Reshaping a minibinder against a CdiI immunity protein

A cysteine, followed by a proline and a tyrosine, forms a largely nonpolar patch on a loop of the target, a CdiI immunity protein domain-containing protein from Methylocystis sp. A 92-residue minibinder lies across this loop and the neighboring helices, using its own second and third helices.

Target sequence: MPAPKPTPEFKSIVGVFCPYADEVYSSAEEMVDAGWQTLLESQLETAKAYIEELVSGKYSEEELRDVWRASNANVSPFRGAEGSCTEFLEFIRSRYDKFERSWESDE

Starting binder: SKIREAVEKALKKLKDRFEDVIEALEDRGVDEKELKKIERVLDRRYPRVERLLNAFAEKAKDPEAEAEVIKFIENMLDNRIDFLESLLEDYR

Modelled complex:
């Protein structure tokens, strides 16, 4: 059963995931947090709810990979047979509770 | 370089669309306080542009890596445009 298509909020988050990310971000946490920080405060719960639906147990790994491919993200957590899209989505969700919500300038 | 040209083109498109979205939100009666919050978030949409350019500078010497980076820039632009369009619809 296909997973719901990526929302603009989700695409906003994954849109900052770049190739050679270890040269741009100091950690995977920093990269994912930068994604969350692209959203307005009013959009955060919508994005969280979408990701929670994806990792709810209703969808297979392959269905989640289809969502990721549709999100237009350049980075894939499952290139070839390696990695887990489910685990990466869970990692993204986990940062919702931890990312800094200060809107001060980046350095 | 082709990467710098792609970044500059993407930034120009985003700036033009950003201005259009802000103007449309003003026309829809969004107050100044809310507009400033929106502007702050939109400014963060392109984090670390100089870090991106620095990290990618050496990659420009390898055509395969250069193409991968340019594709990322174009995909990020597309996602950002979709986001701006969705944001405007939220205030319809």
């Amino acid at each position: 059963m296909p997973a719901p298509k990526p929302t603009p909020e989700f695409k906003s988050i994954v849109g900052v995931f770049c190739p050679y990310a270890d040269e741009v971000y100091s950690s995977a946490e920093e990269m994912v947090d930068a994604g969350w920080q692209t959203l307005l405060e009013s959009q955060l719960e919508t994005a969280k709810a979408y990701i929670e639906e994806l990792v709810s147990g209703k969808y297979s790994e392959e269905e989640l990979r289809d969502v990721w491919r549709a999100s237009n993200a350049n980075v894939s957590p499952f290139r070839g047979a390696e990695g887990s899209c489910t685990e990466f989505l869970e990692f993204i969700r986990s940062r919702y509770d931890k990312f800094e919500r200060s809107w001060e300038s980046d350095e | 370089s082709k990467i710098r040209e792609a970044v500059e083109k993407a930034l120009k498109k985003l700036k033009d669309r950003f201005e259009d979205v802000i103007e449309a939100l003003e026309d829809r009666g969004v107050d100044e306080k809310e507009l400033k919050k929106i502007e702050r978030v939109l400014d963060r949409r392109y984090p670390r542009v100089e870090r991106l350019l620095n990290a990618f500078a050496e990659k420009a010497k390898d055509p395969e890596a250069e193409a991968e980076v340019i594709k990322f820039i174009e995909n990020m632009l597309d996602n950002r445009i979709d986001f701006l369009e969705s944001l405007l619809e939220d205030y319809r």

All structures and binding outcomes here come from computed models of the complex, not from measurements. Each design is built on the best design so far and compared with it.

With R48I/R51N/D82F, predicted binding is far weaker. The binder gives up salt bridges from Arg48 and Arg51 to target Glu30 and from Asp82 to target Lys11. No reliable pose emerges, plausibly because the uncharged replacements cannot restore those pairs.

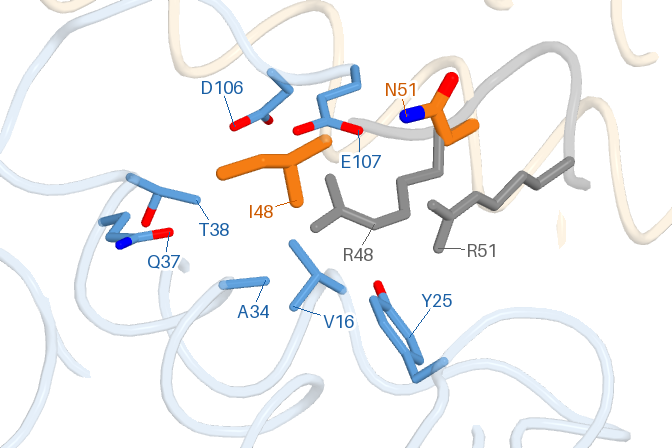
R48I and R51N are overlaid on the earlier pose near target Tyr25 and Gln37, with old side chains gray, new ones orange and target residues blue. These views use one predicted model apiece and draw its polar contacts as dashes; only those that persist from model to model count as bonds in the text.

R45L/L52E is far less likely to bind, by the model. Binder Leu45 loses the arginine's hydrogen bonds to target Ser12 and Thr38. Binder Glu52 hydrogen-bonds to target Tyr25, but puts a probably costly charge where leucine rested against target Cys18 and Val24.

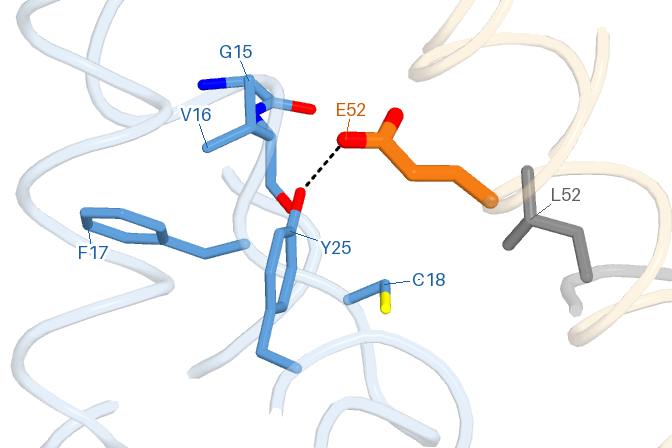
L52E is shown near target Val16, Cys18 and Tyr25, with the old binder laid onto the new pose.

V41L/L52R/K59A makes predicted binding much weaker, and the binder's placement becomes uncertain. Its Val41 lay against target Leu40 and Trp103, its Leu52 against Cys18, and its Lys59 against Tyr20 and Glu23. Arginine on the nonpolar patch is one plausible cause.

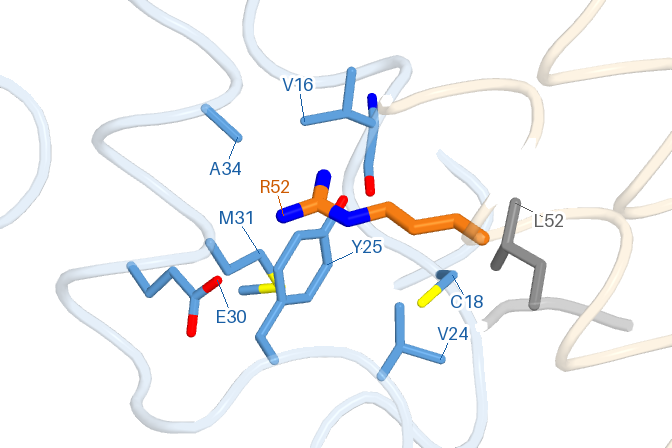
L52R is overlaid on the earlier pose near target Cys18, Val24 and Tyr25.

For I38P/A55V, predicted binding is weaker. Both binder positions gain contact, Pro38 with target Leu40 and Val55 with target Glu23 and Val24. However, proline may distort the second helix, where binder Val41 loses its contact with target Leu40.

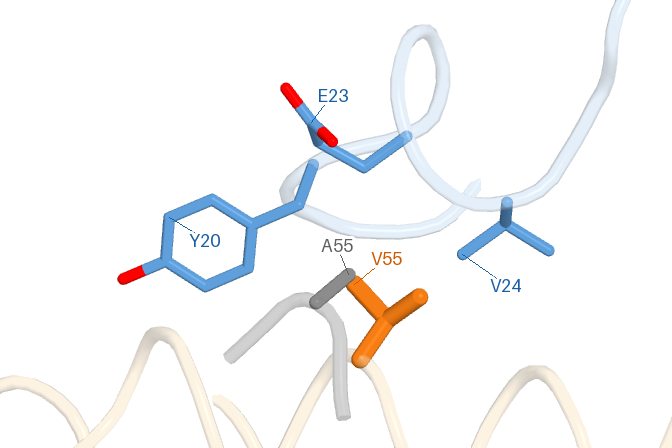
A55V appears beside target Tyr20, Glu23 and Val24.

The model rates R45L/K59Q far less likely to bind and finds no dependable pose. The binder's hydrogen bonds to target Ser12 and Thr38 go together with its salt bridge to Glu23, so neither loss can be singled out.

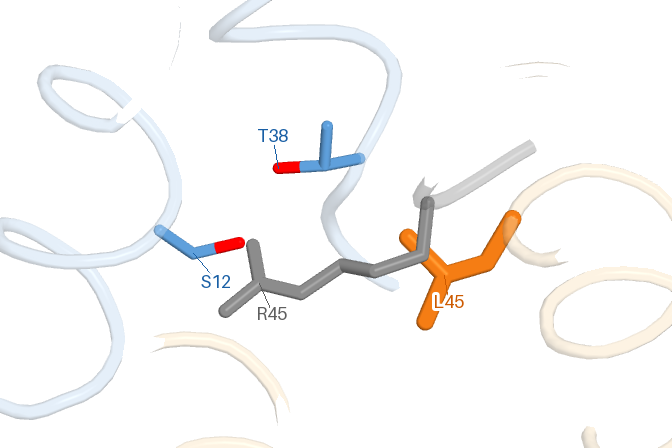
R45L is drawn with target Ser12 and Thr38.

F56G/D82K gives far weaker predicted binding, with no settled pose. Binder Phe56 only grazed the target's cysteine loop, but glycine can loosen a helix. Binder Lys82 probably repels target Lys11, which aspartate attracted.

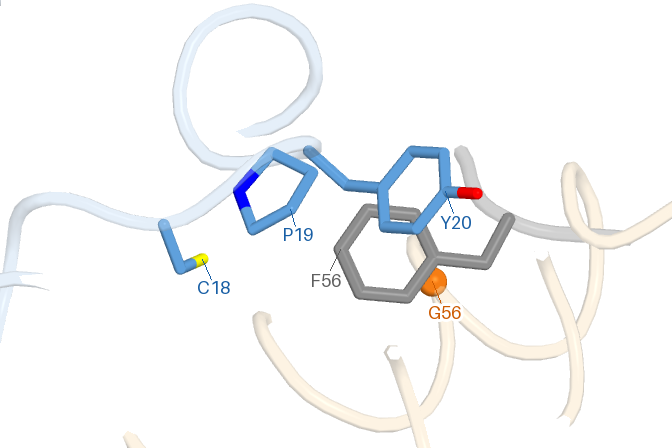
F56G faces target Cys18, Pro19 and Tyr20.

K37E/K59D is much less likely to bind, by the model, which cannot place it reliably. Binder Lys37 only brushed target Leu40, whereas binder Lys59 paired with target Glu23, a residue that aspartate would be expected to repel.

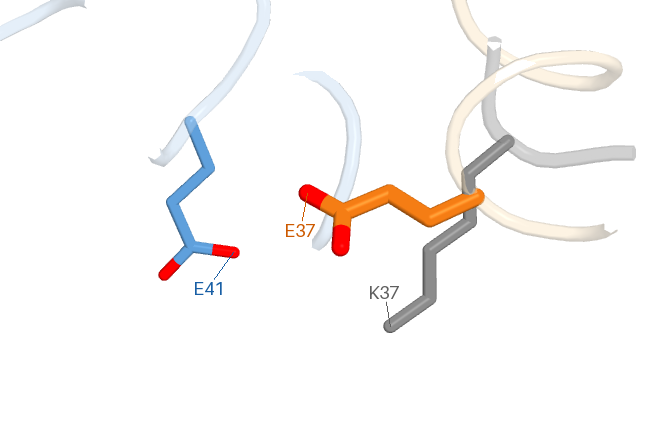
K37E is shown with target Glu41.

With R51F/F56M/R80D, predicted binding is far weaker. Binder Phe51 touches target Val24 but loses the arginine's hydrogen bond to that backbone and its salt bridge to target Glu30. Binder Met56 reaches target Tyr20, apparently without compensating, and binder Asp80 finds no lasting partner.

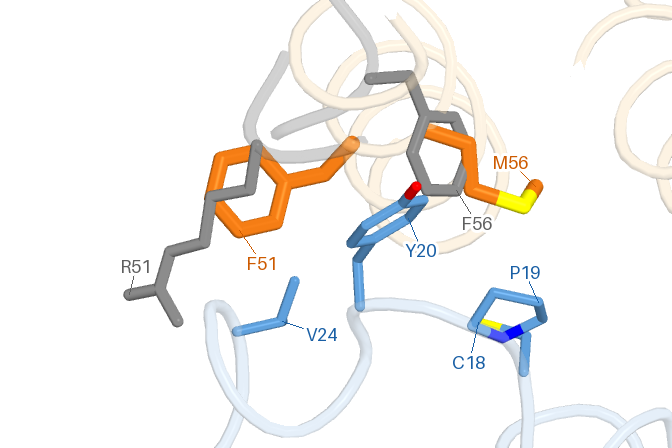
F56M and R51F appear near target Tyr20 and Val24, with the old binder laid onto the new pose.

K59H/R80E/F83Y is more likely to bind, by the model, and replaces the starting binder as the best design so far. The hydroxyl of binder Tyr83 allows a hydrogen bond to target Gln43, which phenylalanine only touched. Binder His59 rests on target Tyr20 and Glu23 without the salt bridge, while binder Glu80 makes no consistent contact. The pose also shifts, bringing binder Leu52 against target Ala21 and binder Phe56 against target Pro19. The new hydrogen bond may help, but its effect is not isolated, and all three substitutions carry forward.

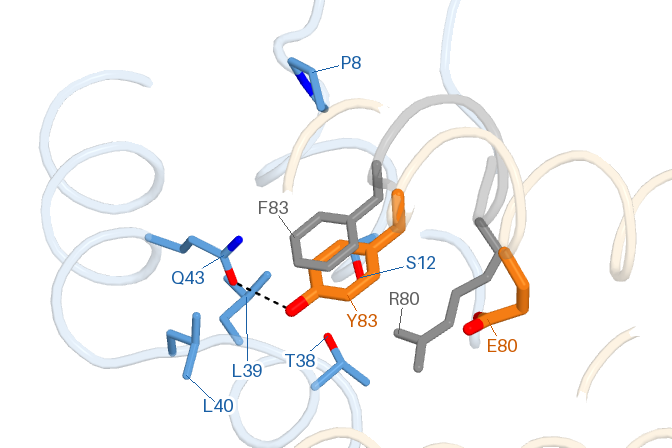
F83Y and R80E are drawn with target Thr38, Leu39 and Gln43.

R44Y/L52W leaves predicted binding far weaker. Binder Tyr44 trades a hydrogen bond with target Ser102 for one with Gln37. Binder Trp52 reaches target Val16 and bonds to Tyr25 but leaves Cys18 and Ala21, suggesting that its bulky ring fits less well than leucine.

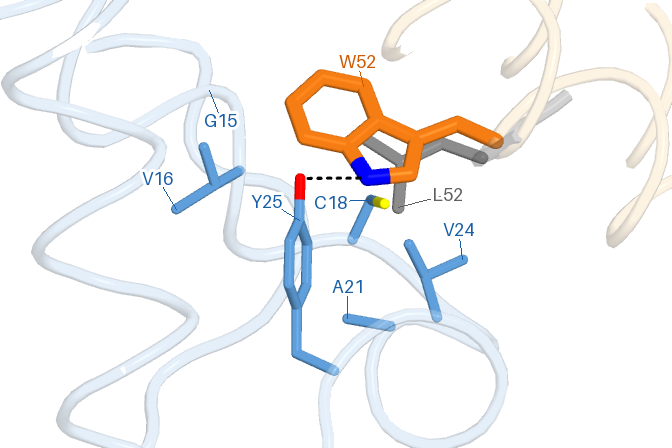
L52W sits among target Val16, Cys18, Val24 and Tyr25.

For R40E/R45L, predicted binding is about the same, and neither substitution is kept. The binder loses Arg40's salt bridge to target Asp106 and Arg45's hydrogen bonds to target Ser12 and Thr38. Binder Arg48 takes over bonding to Ser12, which may offset the loss. R45L is thus tolerable in at least this setting.

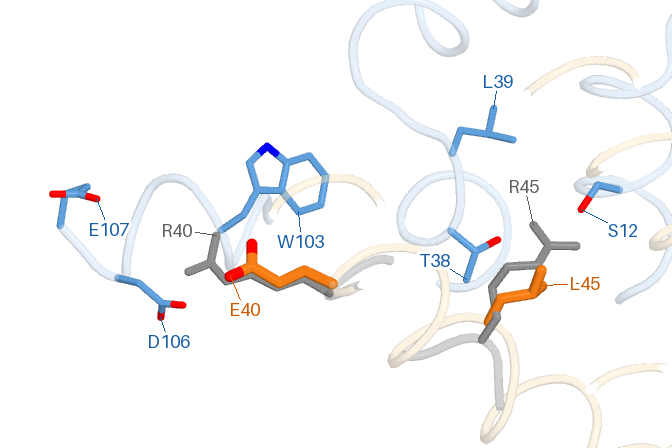
R45L and R40E are shown with target Ser12, Thr38, Trp103 and Asp106.

F72A/M76I makes predicted binding stronger and becomes the best design so far, so both substitutions stay. Binder Ala72 keeps contact with target Asn74 while giving up Pro19. Binder Ile76 settles against target Cys18, which methionine only skimmed, and binder Asn75 gains a hydrogen bond to target Asn74. Removing a large ring while adding a branched side chain may let the third helix sit better.

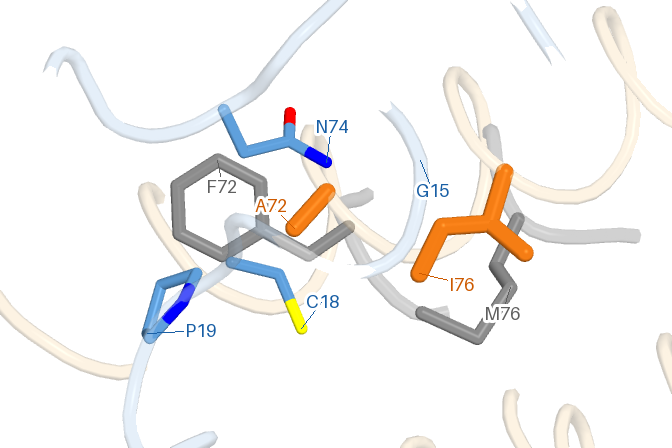
F72A and M76I appear beside target Cys18, Pro19 and Asn74.

R40K/V41G/L87V is far less likely to bind, by the model. Binder Lys40 pairs with target Asp106 and binder Val87 meets target Leu40, but binder Gly41 nearly loses valine's contact with that leucine. The lost packing and a more flexible helix may outweigh the gains.

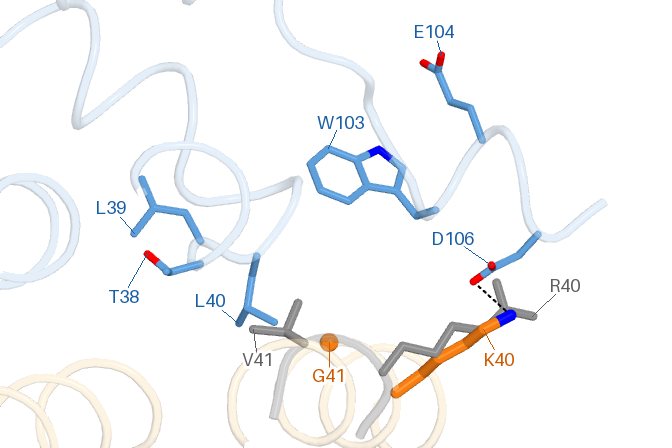
V41G and R40K are drawn near target Leu40, Trp103 and Asp106.

With I38A/R44Q/K71F, predicted binding is much weaker. Binder Ala38 hardly reaches target Leu40, and binder Gln44 loses the arginine's hold on target Trp103 and the Gln37 backbone. The shorter side chains may account for this, and binder Phe71 adds no stable contact.

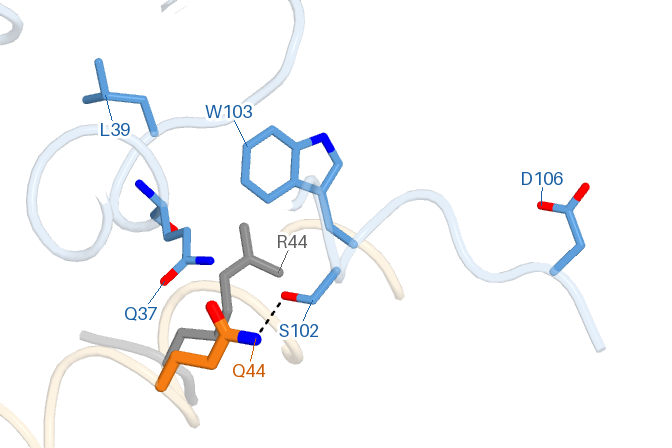
R44Q is shown with target Gln37, Ser102 and Trp103.

The model finds R40K/L52E less likely to bind. Binder position 40 makes little contact before or after. Binder Glu52 bonds to target Tyr25 but abandons Ala21 and Val24, apparently a poor exchange for nonpolar packing.

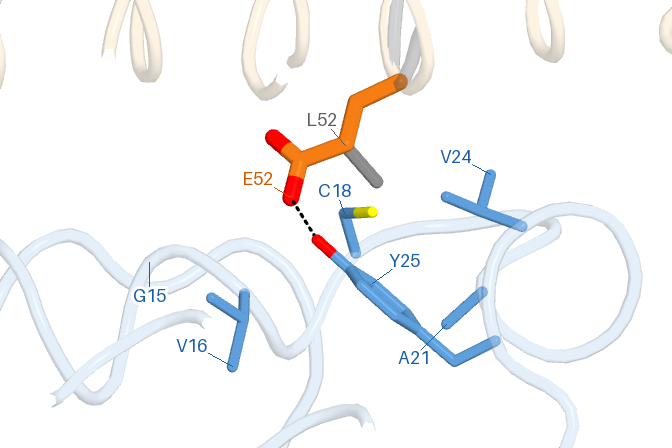
L52E lies near target Cys18, Ala21, Val24 and Tyr25.

A55Y/E68I gives weaker predicted binding. Binder Tyr55 gains a hydrogen bond to target Glu23, and binder Ile68 reaches target Pro19. Yet the binder's Leu52, His59 and Ile76 lose target Ala21, Glu23 and Cys18, respectively, so the additions may disturb the existing fit.

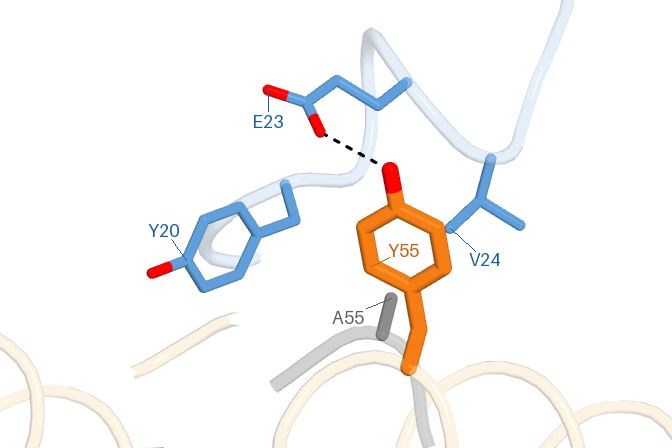
A55Y faces target Tyr20, Glu23 and Val24.

L52M/I76V/D78E is less likely to bind, by the model. Binder Glu78 gains a hydrogen bond to target Asn72. However, binder Met52 retains only target Cys18, which the smaller binder Val76 scarcely reaches, suggesting that shape matters here as well as hydrophobicity.

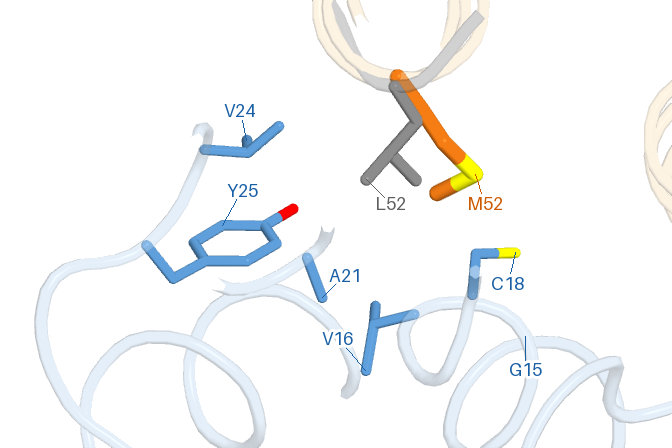
L52M is drawn with target Cys18, Ala21 and Val24.

For R40L/L52W/H59K, predicted binding is far weaker. Binder Leu40 meets target Trp103, and binder Lys59 restores the salt bridge to target Glu23. Binder Trp52 spreads onto target Val16 and Tyr25 but loses Ala21, and its bulk may explain why binder Phe56 comes off target Cys18.

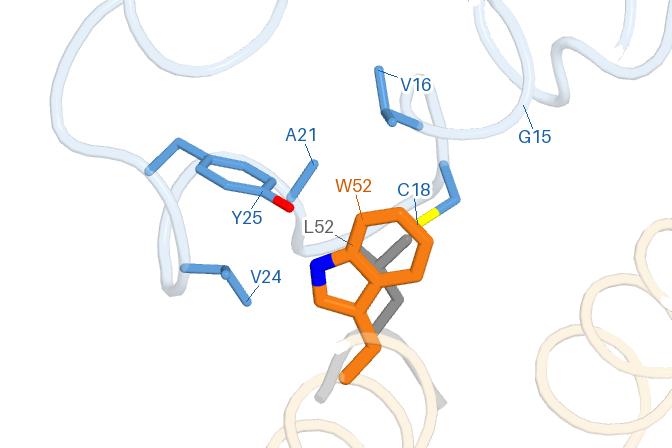
L52W appears among target Val16, Cys18, Ala21 and Tyr25.

L42F/L52E is far less likely to bind, by the model. Binder Glu52 again trades target Ala21 and Val24 for Tyr25, and binder Ile76 loses target Cys18. Binder position 42 has no steady partner as either residue, so the contacts do not explain why the drop exceeds that with R40K/L52E.

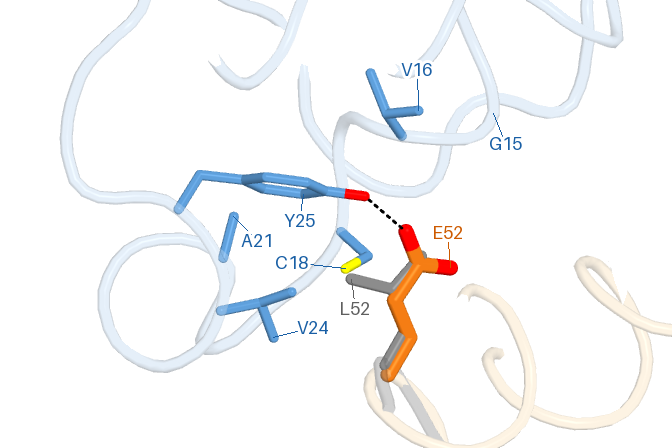
L52E is shown beside target Cys18, Val24 and Tyr25.

The best design overall carries K59H/F72A/M76I/R80E/F83Y. Its interface is modelled with confidence, and its predicted binding is far stronger than that of the starting binder.

Final binder: SKIREAVEKALKKLKDRFEDVIEALEDRGVDEKELKKIERVLDRRYPRVERLLNAFAEHAKDPEAEAEVIKAIENILDNEIDYLESLLEDYR

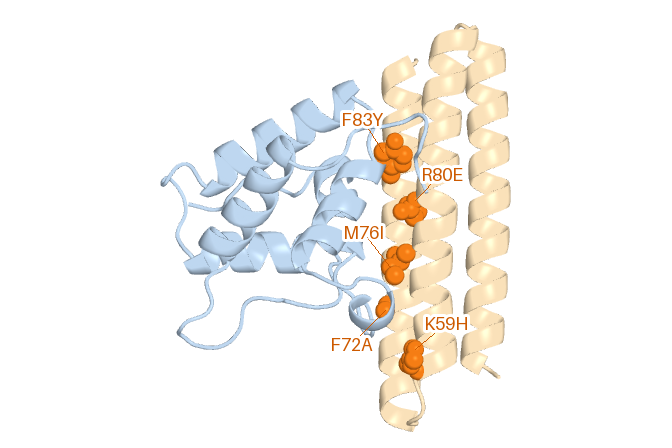
The whole complex shows the target in pale blue and the binder in pale orange, with substituted side chains as orange spheres.

The predictions favor a binder that covers target Cys18, Pro19, Ala21 and Val24 with well-fitted nonpolar side chains, here Leu52, Phe56 and Ile76. Beside these, they favor binder His59 against target Tyr20 and a small Ala72 against target Asn74. At the other end, binder Ile38 and Val41 supply aliphatic packing against target Leu40.

Polar contacts complete the favored interface. The binder's Arg44 and Arg48 bond to target Gln37, its Asn75 and Asn79 to target Asn74 and Asn72, its Asp82 to target Lys11, and its Tyr83 to target Gln43. Binder Arg45 bonds to target Ser12 and Thr38 but appears replaceable in some settings.

The predictions argue against charge or extra bulk at binder position 52, glycine or proline in the second helix, and loss of the acid at position 82. Because every substitution came with others, these preferences are inferred from combinations.